# Side-chain changes in a minibinder directed at a DUF3861 protein

The target is a DUF3861 domain-containing protein from Bacillota, possibly represented here by a single domain. Its binding site is a largely helical surface, with a hydrophobic center bordered by polar and charged residues.

Target sequence: MNSSISLTIYDDQDEILAEFTETRIRWGIIEDVVDLSEKLYGKSEREAIQAMGTFIQLVFPKLTKELLRQADVNDIKICFQQIVNVVKNIEGNSEKNVETVKPL

Starting 79-residue minibinder: SRASEAAFRIQVARDFLDLFMLYSRLRNSGKFSKEEIREALEEYIDEIEEFLEEEYPDYPEAIERAVEGLREFKRRKLQ

Backbone model:
């Protein structure tokens, strides 16, 4: 199974405004996840939501704040799951592989 | 591993978003009492905990912390 991360932005008529696809996670994303966790556990809901959005923008460098504001929240949720799947396939020596799709 | 821990942290972020979306839908519907919403969120948090324990068995202390964060969110919204 190929792991990819995608997000499509639609307008009010369900026409595509933008599409974003990534198949890899840059190392900086692994480092930035700690900051995301800290904001999630804090007392500020606004900071938590902003941190989630910032994290998605780090995965998709061309995603603007204006386009993100138009994203369907269900698609954002799916996007998080796709990121989880890609990160799970990363081994300790920074090799990307898909051996986790093999039956155990 | 560092990748497994990162995946866990991202999963928890998804779970927070999902819980926030559930709360917002129930509240905005106008159909549920505060107590009914509290019960629905608690049930969903229990499902999240079970999932995290199954998928990330190596992180029991981190799971406890994450689940407490979700419960604190619930308490803040539904005092």
């Amino acid at each position: 199974m190929n792991s990819s991360i995608s997000l499509t932005i639609y307008d009010d008529q369900d026409e595509i405004l933008a599409e974003f696809t990534e198949t890899r996670i840059r190392w900086g994303i692994i480092e930035d996840v700690v900051d995301l966790s800290e904001k999630l556990y804090g007392k500020s809901e606004r900071e938590a939501i902003q941190a989630m959005g910032t994290f998605i923008q780090l995965v998709f460098p061309k995603l603007t704040k204006e386009l993100l504001r138009q994203a369907d929240v269900n698609d954002i949720k799916i996007c998080f799951q796709q990121i989880v799947n890609v990160v799970k396939n990363i081994e300790g020596n920074s090799e990307k592989n898909v051996e986790t799709v093999k039956p155990l | 591993s560092r990748a497994s821990e990162a995946a866990f942290r991202i999963q928890v972020a998804r779970d927070f978003l999902d819980l926030f979306m559930l709360y917002s839908r129930l509240r905005n519907s106008g159909k549920f009492s505060k107590e009914e919403i509290r019960e629905a969120l608690e049930e969903y948090i229990d499902e999240i905990e079970e999932f995290l324990e199954e998928e990330y068995p190596d992180y029991p202390e981190a799971i406890e912390r994450a689940v407490e964060g979700l419960r604190e969110f619930k308490r803040r919204k539904l005092q």

None of the binders described here has been made or assayed, and all structures and effects on binding are predictions. Each variant is built from, and compared with, the best design so far, called the template.

In the starting model, binder helix 1 lies across target Val33, Met52, Phe55, Phe80 and Val84. Helix 2 reaches target Lys88, and helix 3 meets target Tyr41 and Glu45. All changes are to the binder.

## The middle of helix 1

When I10L is introduced, the complex is predicted to be much weaker. Binder Ile10 sits in a hydrophobic pocket formed by target Val33, Phe55, Phe80, Ile83 and Val84. With leucine, the binder can no longer be placed reliably. Leucine matches isoleucine in size but branches one carbon farther from the backbone, so the pocket probably selects for shape as well as hydrophobicity. Ile10 is kept.

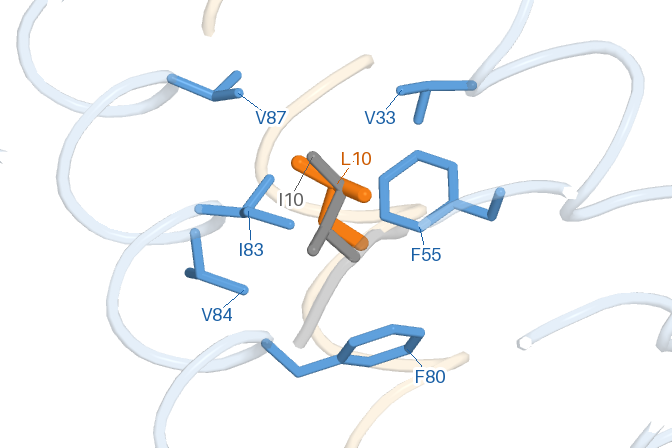
I10L among target Val33, Phe55, Phe80, Ile83 and Val84, with the old side chain in gray, the new one in orange and target residues in blue. Dashes in these pictures mark polar contacts in a single prediction; a bond that most other predictions lack is treated as absent in the text.

For R14Y, the computed consequence is much worse binding. Binder Arg14 lies against target Lys77, Phe80 and Gln81, with its positive charge close to that of the lysine. Tyrosine keeps these neighbors and removes the like-charge pairing. Elsewhere, the backbone of binder Ser4 gains a hydrogen bond to target Glu91, while binder Leu17 loses target Ile76. These shifts do not readily explain so large a loss. The template is unchanged.

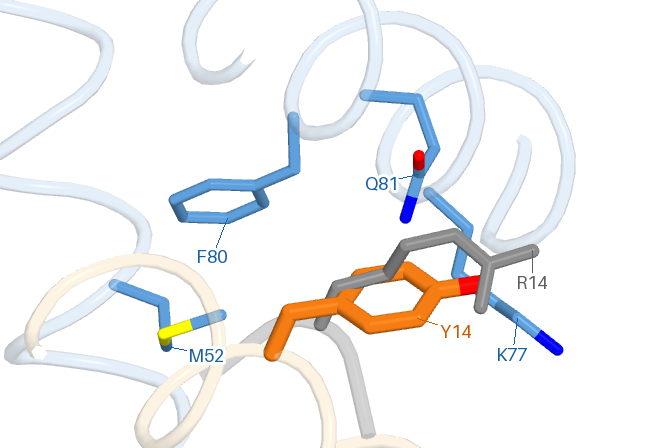
R14Y beside target Lys77, Phe80 and Gln81.

The predicted effect of A13I on binding is strongly unfavorable. The methyl group of binder Ala13 fits against target Leu36 and Phe80, whereas isoleucine meets target Ser37, Leu40 and Phe80. Binder Arg9 loses its hydrogen bond to target Ser37, and both it and binder Arg65 form salt bridges with target Glu38. The rearrangement suggests that the larger side chain displaces the helix at a point of close approach, at a cost the new salt bridges do not repay. Alanine stays.

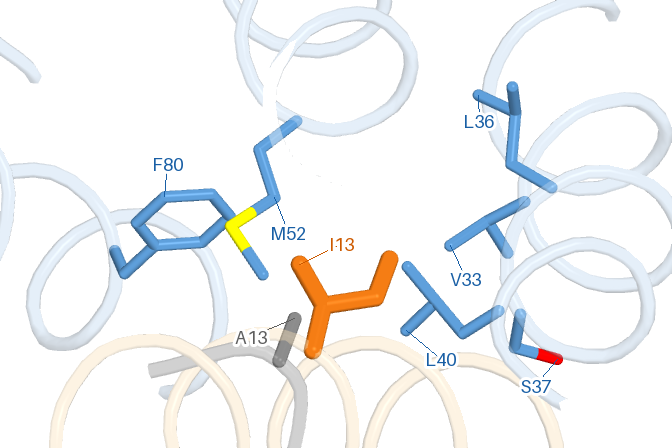
A13I with target Leu36, Ser37, Leu40 and Phe80.

The modelled outcome of R14L is a greatly destabilized complex. Leucine still touches target Phe80 and Gln81 but lacks arginine's contact with target Lys77, and binder Ala13 and Leu17 both lose target Phe80. Since tyrosine and leucine each remove the nearby like charge and each fare poorly, arginine's long, flexible chain and polar tip may be worth more than any repulsion costs. Arg14 is retained.

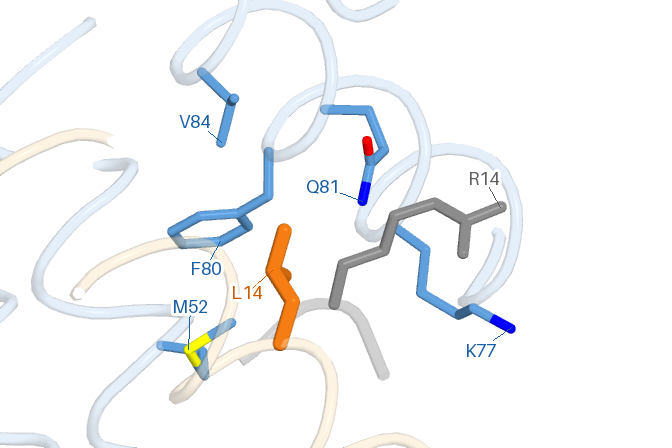
R14L near target Lys77, Phe80, Gln81 and Val84.

With F16W, predicted affinity is sharply diminished relative to the template. Binder Phe16 rests on target Leu40 and Tyr41, where a target helix gives way to a loop. The tryptophan variant yields no dependable bound structure. A plausible reading is that this corner has room for a phenyl ring but not for the larger indole. The change is dropped.

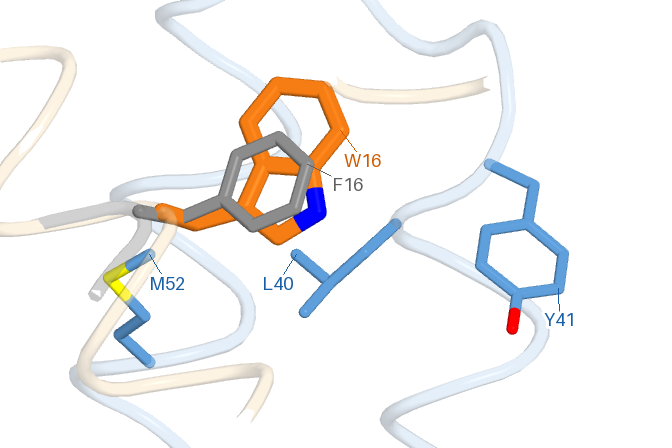
F16W with target Leu40, Tyr41 and Met52.

## The flanking helices and the amino-terminal end

K77Y appears, in the model, to impair binding. Binder Lys77, on helix 3, lies against target Glu45 and forms a salt bridge with it. Tyrosine maintains the contact but has no positive charge to offer the carboxylate. The missing ion pair is the likely cause, and the lysine remains.

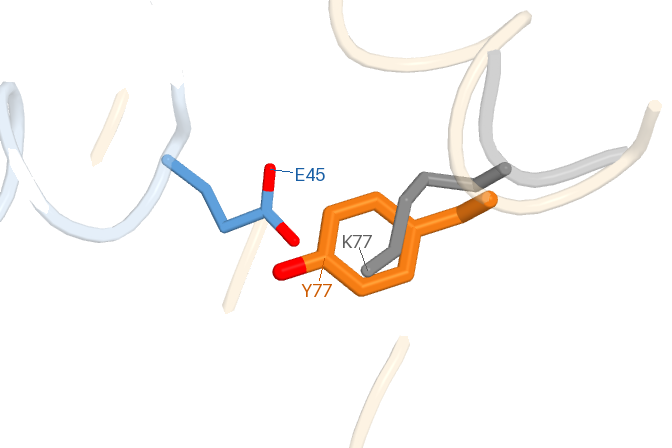
Binder change K77Y next to target Glu45.

When A6V/Q11Y/F73N is introduced, the computed complex is far weaker. In the template, binder Ala6 touches target Ile30, binder Gln11 only grazes target Gln81 and Val84, and binder Phe73 on helix 3 leans on target Glu45. The variant adds bulk along helix 1 and replaces an aromatic ring with a small amide. Its position on the target is uncertain, and the loss cannot be assigned to any one change. None is adopted.

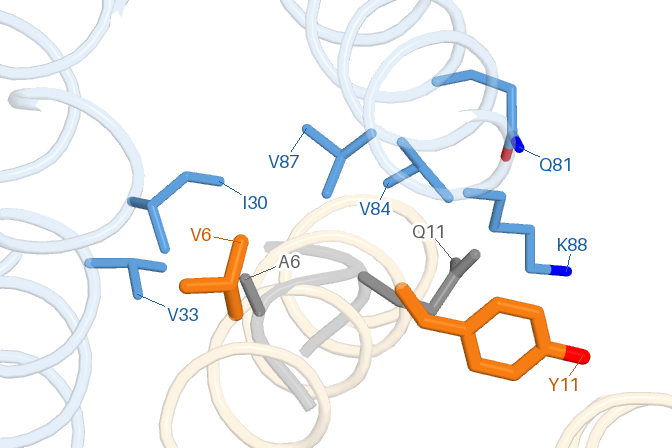
A6V and Q11Y, laid onto the earlier design's pose, near target Ile30, Val33, Gln81 and Val84.

The consequence of A6I/V12R/E55R is that predicted binding worsens severely. Isoleucine enlarges the side chain facing target Ile30, and arginine replaces a compact valine lying against target Tyr41. On helix 2, E55R turns the salt-bridge partner of target Lys88 into a like charge. Crowding and repulsion are both plausible, but no reliable complex emerges and the changes are not separated. The template stands.

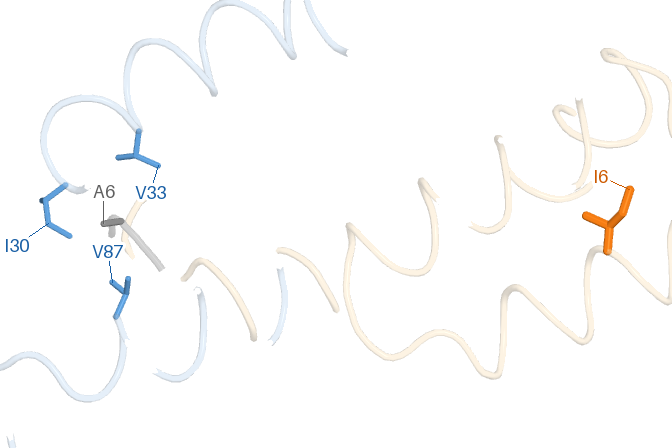
A6I, laid onto the earlier design's pose, with target Ile30, Val33 and Val87.

S4M has a favorable computed effect on binding. Binder Ser4, near the start of helix 1, makes no persistent contact with the target, while methionine reaches target Lys88. The methylene groups of a lysine offer a nonpolar surface, and a long, flexible methionine can plausibly cover it without disturbing the neighboring contacts. The S4M variant becomes the template.

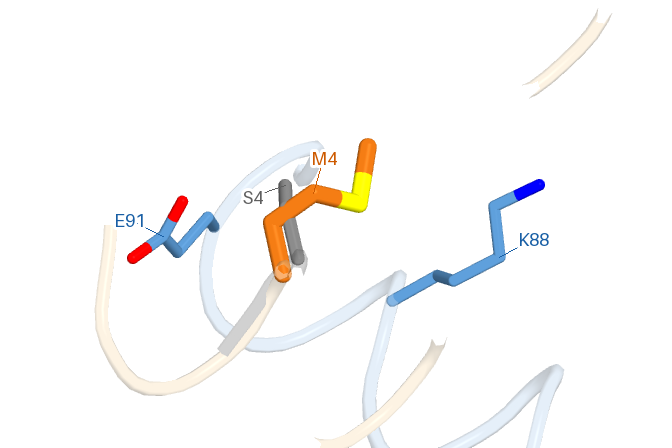
S4M beside target Lys88 and Glu91.

## The length of helix 1 and the target loop

The predicted outcome of M21F is a less stable complex. Binder Met21, farther along helix 1, touches target Val73, Asn74 and Lys77, of which phenylalanine retains only Val73. Binder Arg14 trades its packing against target Lys77 for a hydrogen bond to that residue's backbone, and binder Ala3 loses target Ile90. The rigid, nonpolar ring seems a poorer match for this partly polar edge. The change is not carried forward.

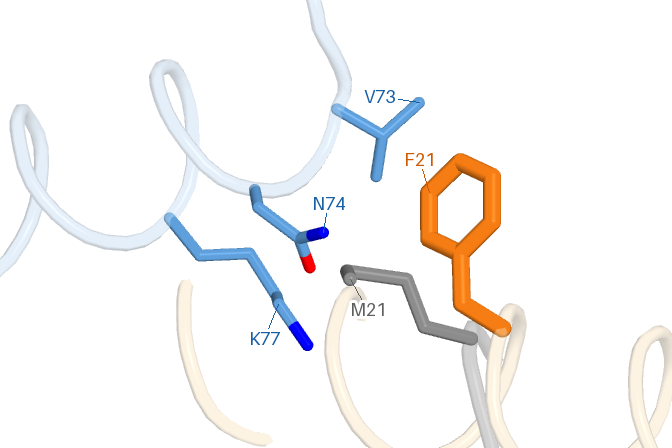
M21F with target Val73, Asn74 and Lys77.

For L17R/D18H/F73W, expected affinity falls far below that of the template. Binder Leu17 is nested among target Met52, Val73, Ile76, Lys77 and Phe80, and binder Asp18 forms a salt bridge with target Lys77. The variant puts a charge into that mostly hydrophobic recess, removes the lysine's acidic partner and enlarges the ring next to target Glu45. Its binding mode is unresolved, and any of these changes could contribute. All are discarded.

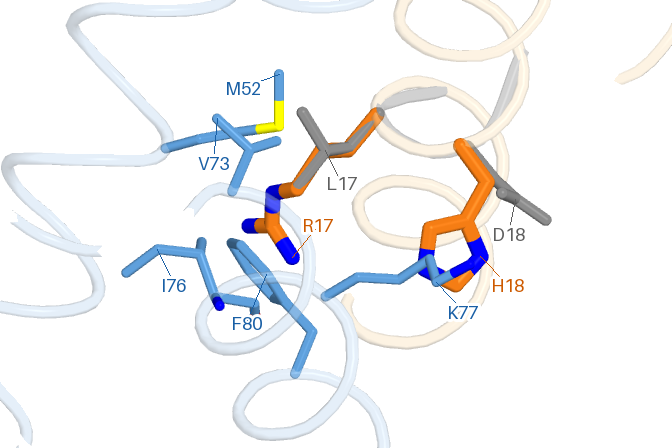
L17R and D18H, laid onto the earlier design's pose, among target Met52, Val73, Ile76, Lys77 and Phe80.

R14I appears to impair modelled binding. In the current template, binder Arg14 also donates a hydrogen bond to target Gln81. Isoleucine touches target Phe80 and Gln81 but gives up that bond and the contact with target Lys77. Binder Ala13, Leu17 and Met21 lose target Phe80, Ile76 and Asn74, respectively. As with tyrosine and leucine, the result suggests that arginine's combination of reach and polarity is hard to replace, and it stays.

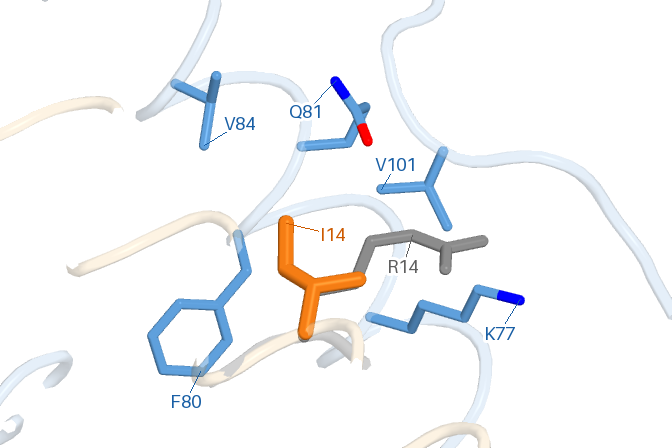
R14I near target Lys77, Phe80, Gln81 and Val84.

When R9F is introduced, the predicted complex is much weaker. Binder Arg9 lies along target Val33 and Ser37 and forms a hydrogen bond with the serine. Phenylalanine covers the same residues but cannot make that bond. Packing alone therefore seems insufficient at this border of the hydrophobic surface, and Arg9 is kept.

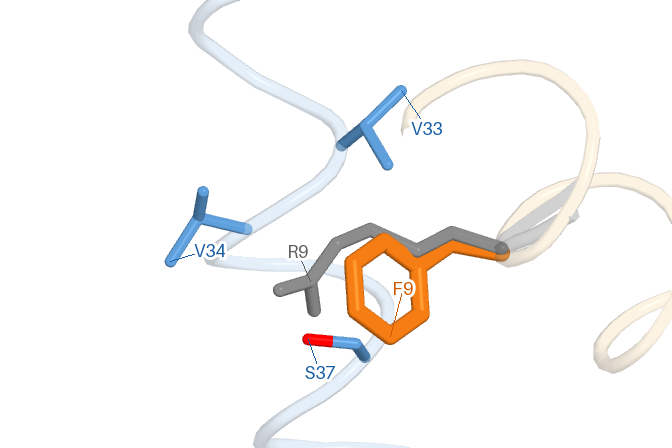
R9F with target Val33, Val34 and Ser37.

In the case of L17E, computed binding worsens greatly. The leucine that filled the recess around target Met52, Ile76 and Phe80 becomes a carboxylate, and the binder no longer settles into a credible position. Stripping water from a charged group is costly, and nearby target Lys77 apparently does not compensate. The earlier variant containing L17R is consistent with this reading, although only L17E isolates the position. Leucine is retained.

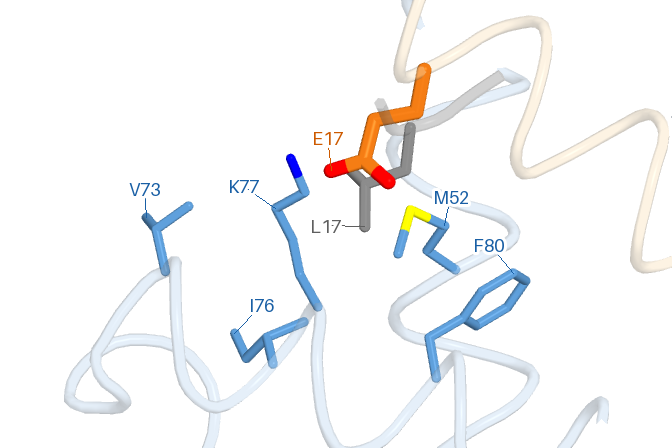
L17E among target Met52, Val73, Ile76, Lys77 and Phe80.

The modelled effect of R76D on binding is highly unfavorable. In the template, binder Arg76 on helix 3 contacts Lys43 in the target loop. With aspartate, no trustworthy arrangement of the complex is found. An acid might seem a natural partner for lysine, but aspartate is much shorter than arginine and would add negative charge near target Glu45. Either factor could matter, though neither is established. Arg76 stays.

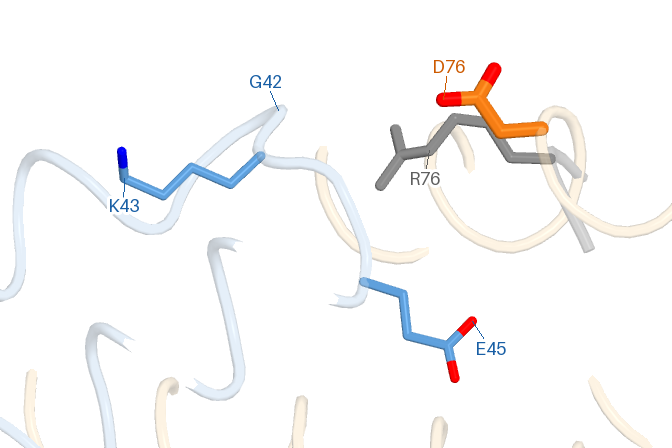
R76D beside target Gly42, Lys43 and Glu45.

## The two ends of the helix 1 interface

The computed outcome of M21H is a more stable complex. Histidine gives up methionine's contact with target Asn74, keeps target Val73 and Lys77, and adds a hydrogen bond to that lysine. Binder Phe20 gains target Ala48, and binder Arg76 bonds to the backbone of target Lys43, while binder Ala3 and Ala13 lose target Ile90 and Phe80, respectively.

Binder Arg14 also bonds to the backbone of target Lys77, and their charges are no longer close. The same happens with M21F, so this shift alone does not account for the gain. The likelier distinction is that the smaller, polar imidazole engages the lysine where a phenyl ring does not. The template becomes S4M/M21H.

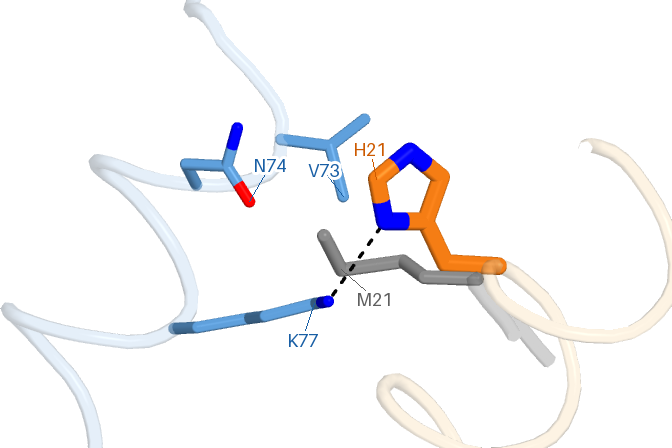
M21H with target Val73, Asn74 and Lys77.

With A3Y/R25K/E50R, predicted affinity improves over the template. Binder Ala3 touches only target Glu91, whereas tyrosine also spreads across target Trp27, Ile30, Val87 and Ile90, a hydrophobic patch well suited to an aromatic ring. Binder Ala6 gains target Val33, and binder Arg14 loses its bond to the backbone of target Lys77. Binder positions 25 and 50 have no lasting target contact before or after. The contacts make Tyr3 a plausible contributor, but no variant isolates it, and the other changes could act through the binder's fold or charge. All three are carried forward.

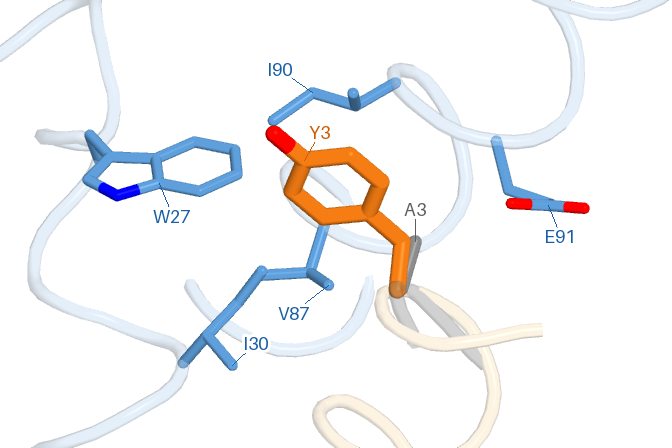
A3Y against target Trp27, Ile30, Val87, Ile90 and Glu91.

## The interface as a whole

The best design overall is A3Y/S4M/M21H/R25K/E50R. It is predicted to bind far better than the starting design, and its interface is modelled with confidence.

Final sequence: SRYMEAAFRIQVARDFLDLFHLYSKLRNSGKFSKEEIREALEEYIDEIERFLEEEYPDYPEAIERAVEGLREFKRRKLQ

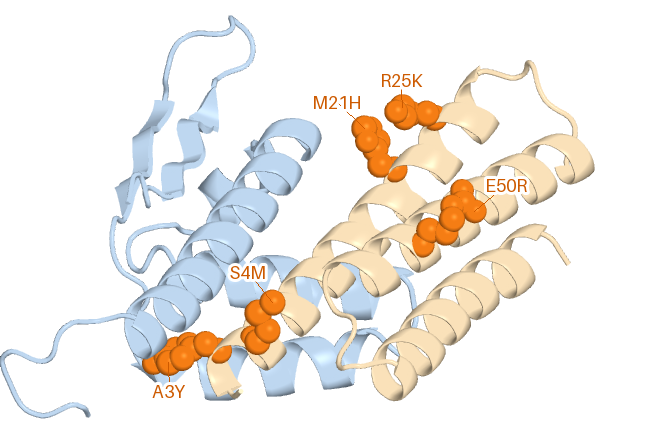
The whole final complex, with the target in pale blue, the binder in pale orange and side chains that differ from the start as orange spheres.

The predictions favor a binder whose first helix fits the target's hydrophobic center closely: isoleucine at position 10, a small alanine at 13, phenylalanine at 16 and a nonpolar leucine at 17. Beside this core they favor long, polar side chains, with binder Arg9 bonding to target Ser37 and binder Arg14 to target Gln81. On helix 3, basic residues are preferred, with binder Arg76 at the target loop and binder Lys77 paired with target Glu45.

The computed gains accompany changes outside the core: methionine at binder position 4 against target Lys88, a hydrogen-bonding histidine at 21 against target Lys77 and, less certainly, tyrosine at 3 over the patch around target Trp27. The predictions argue against altered branching at binder position 10, added bulk at 13 or 16, charge at 17, a phenyl ring at 21, hydrophobic or aromatic replacements for the arginines at 9 and 14, and loss of positive charge at 76 or 77.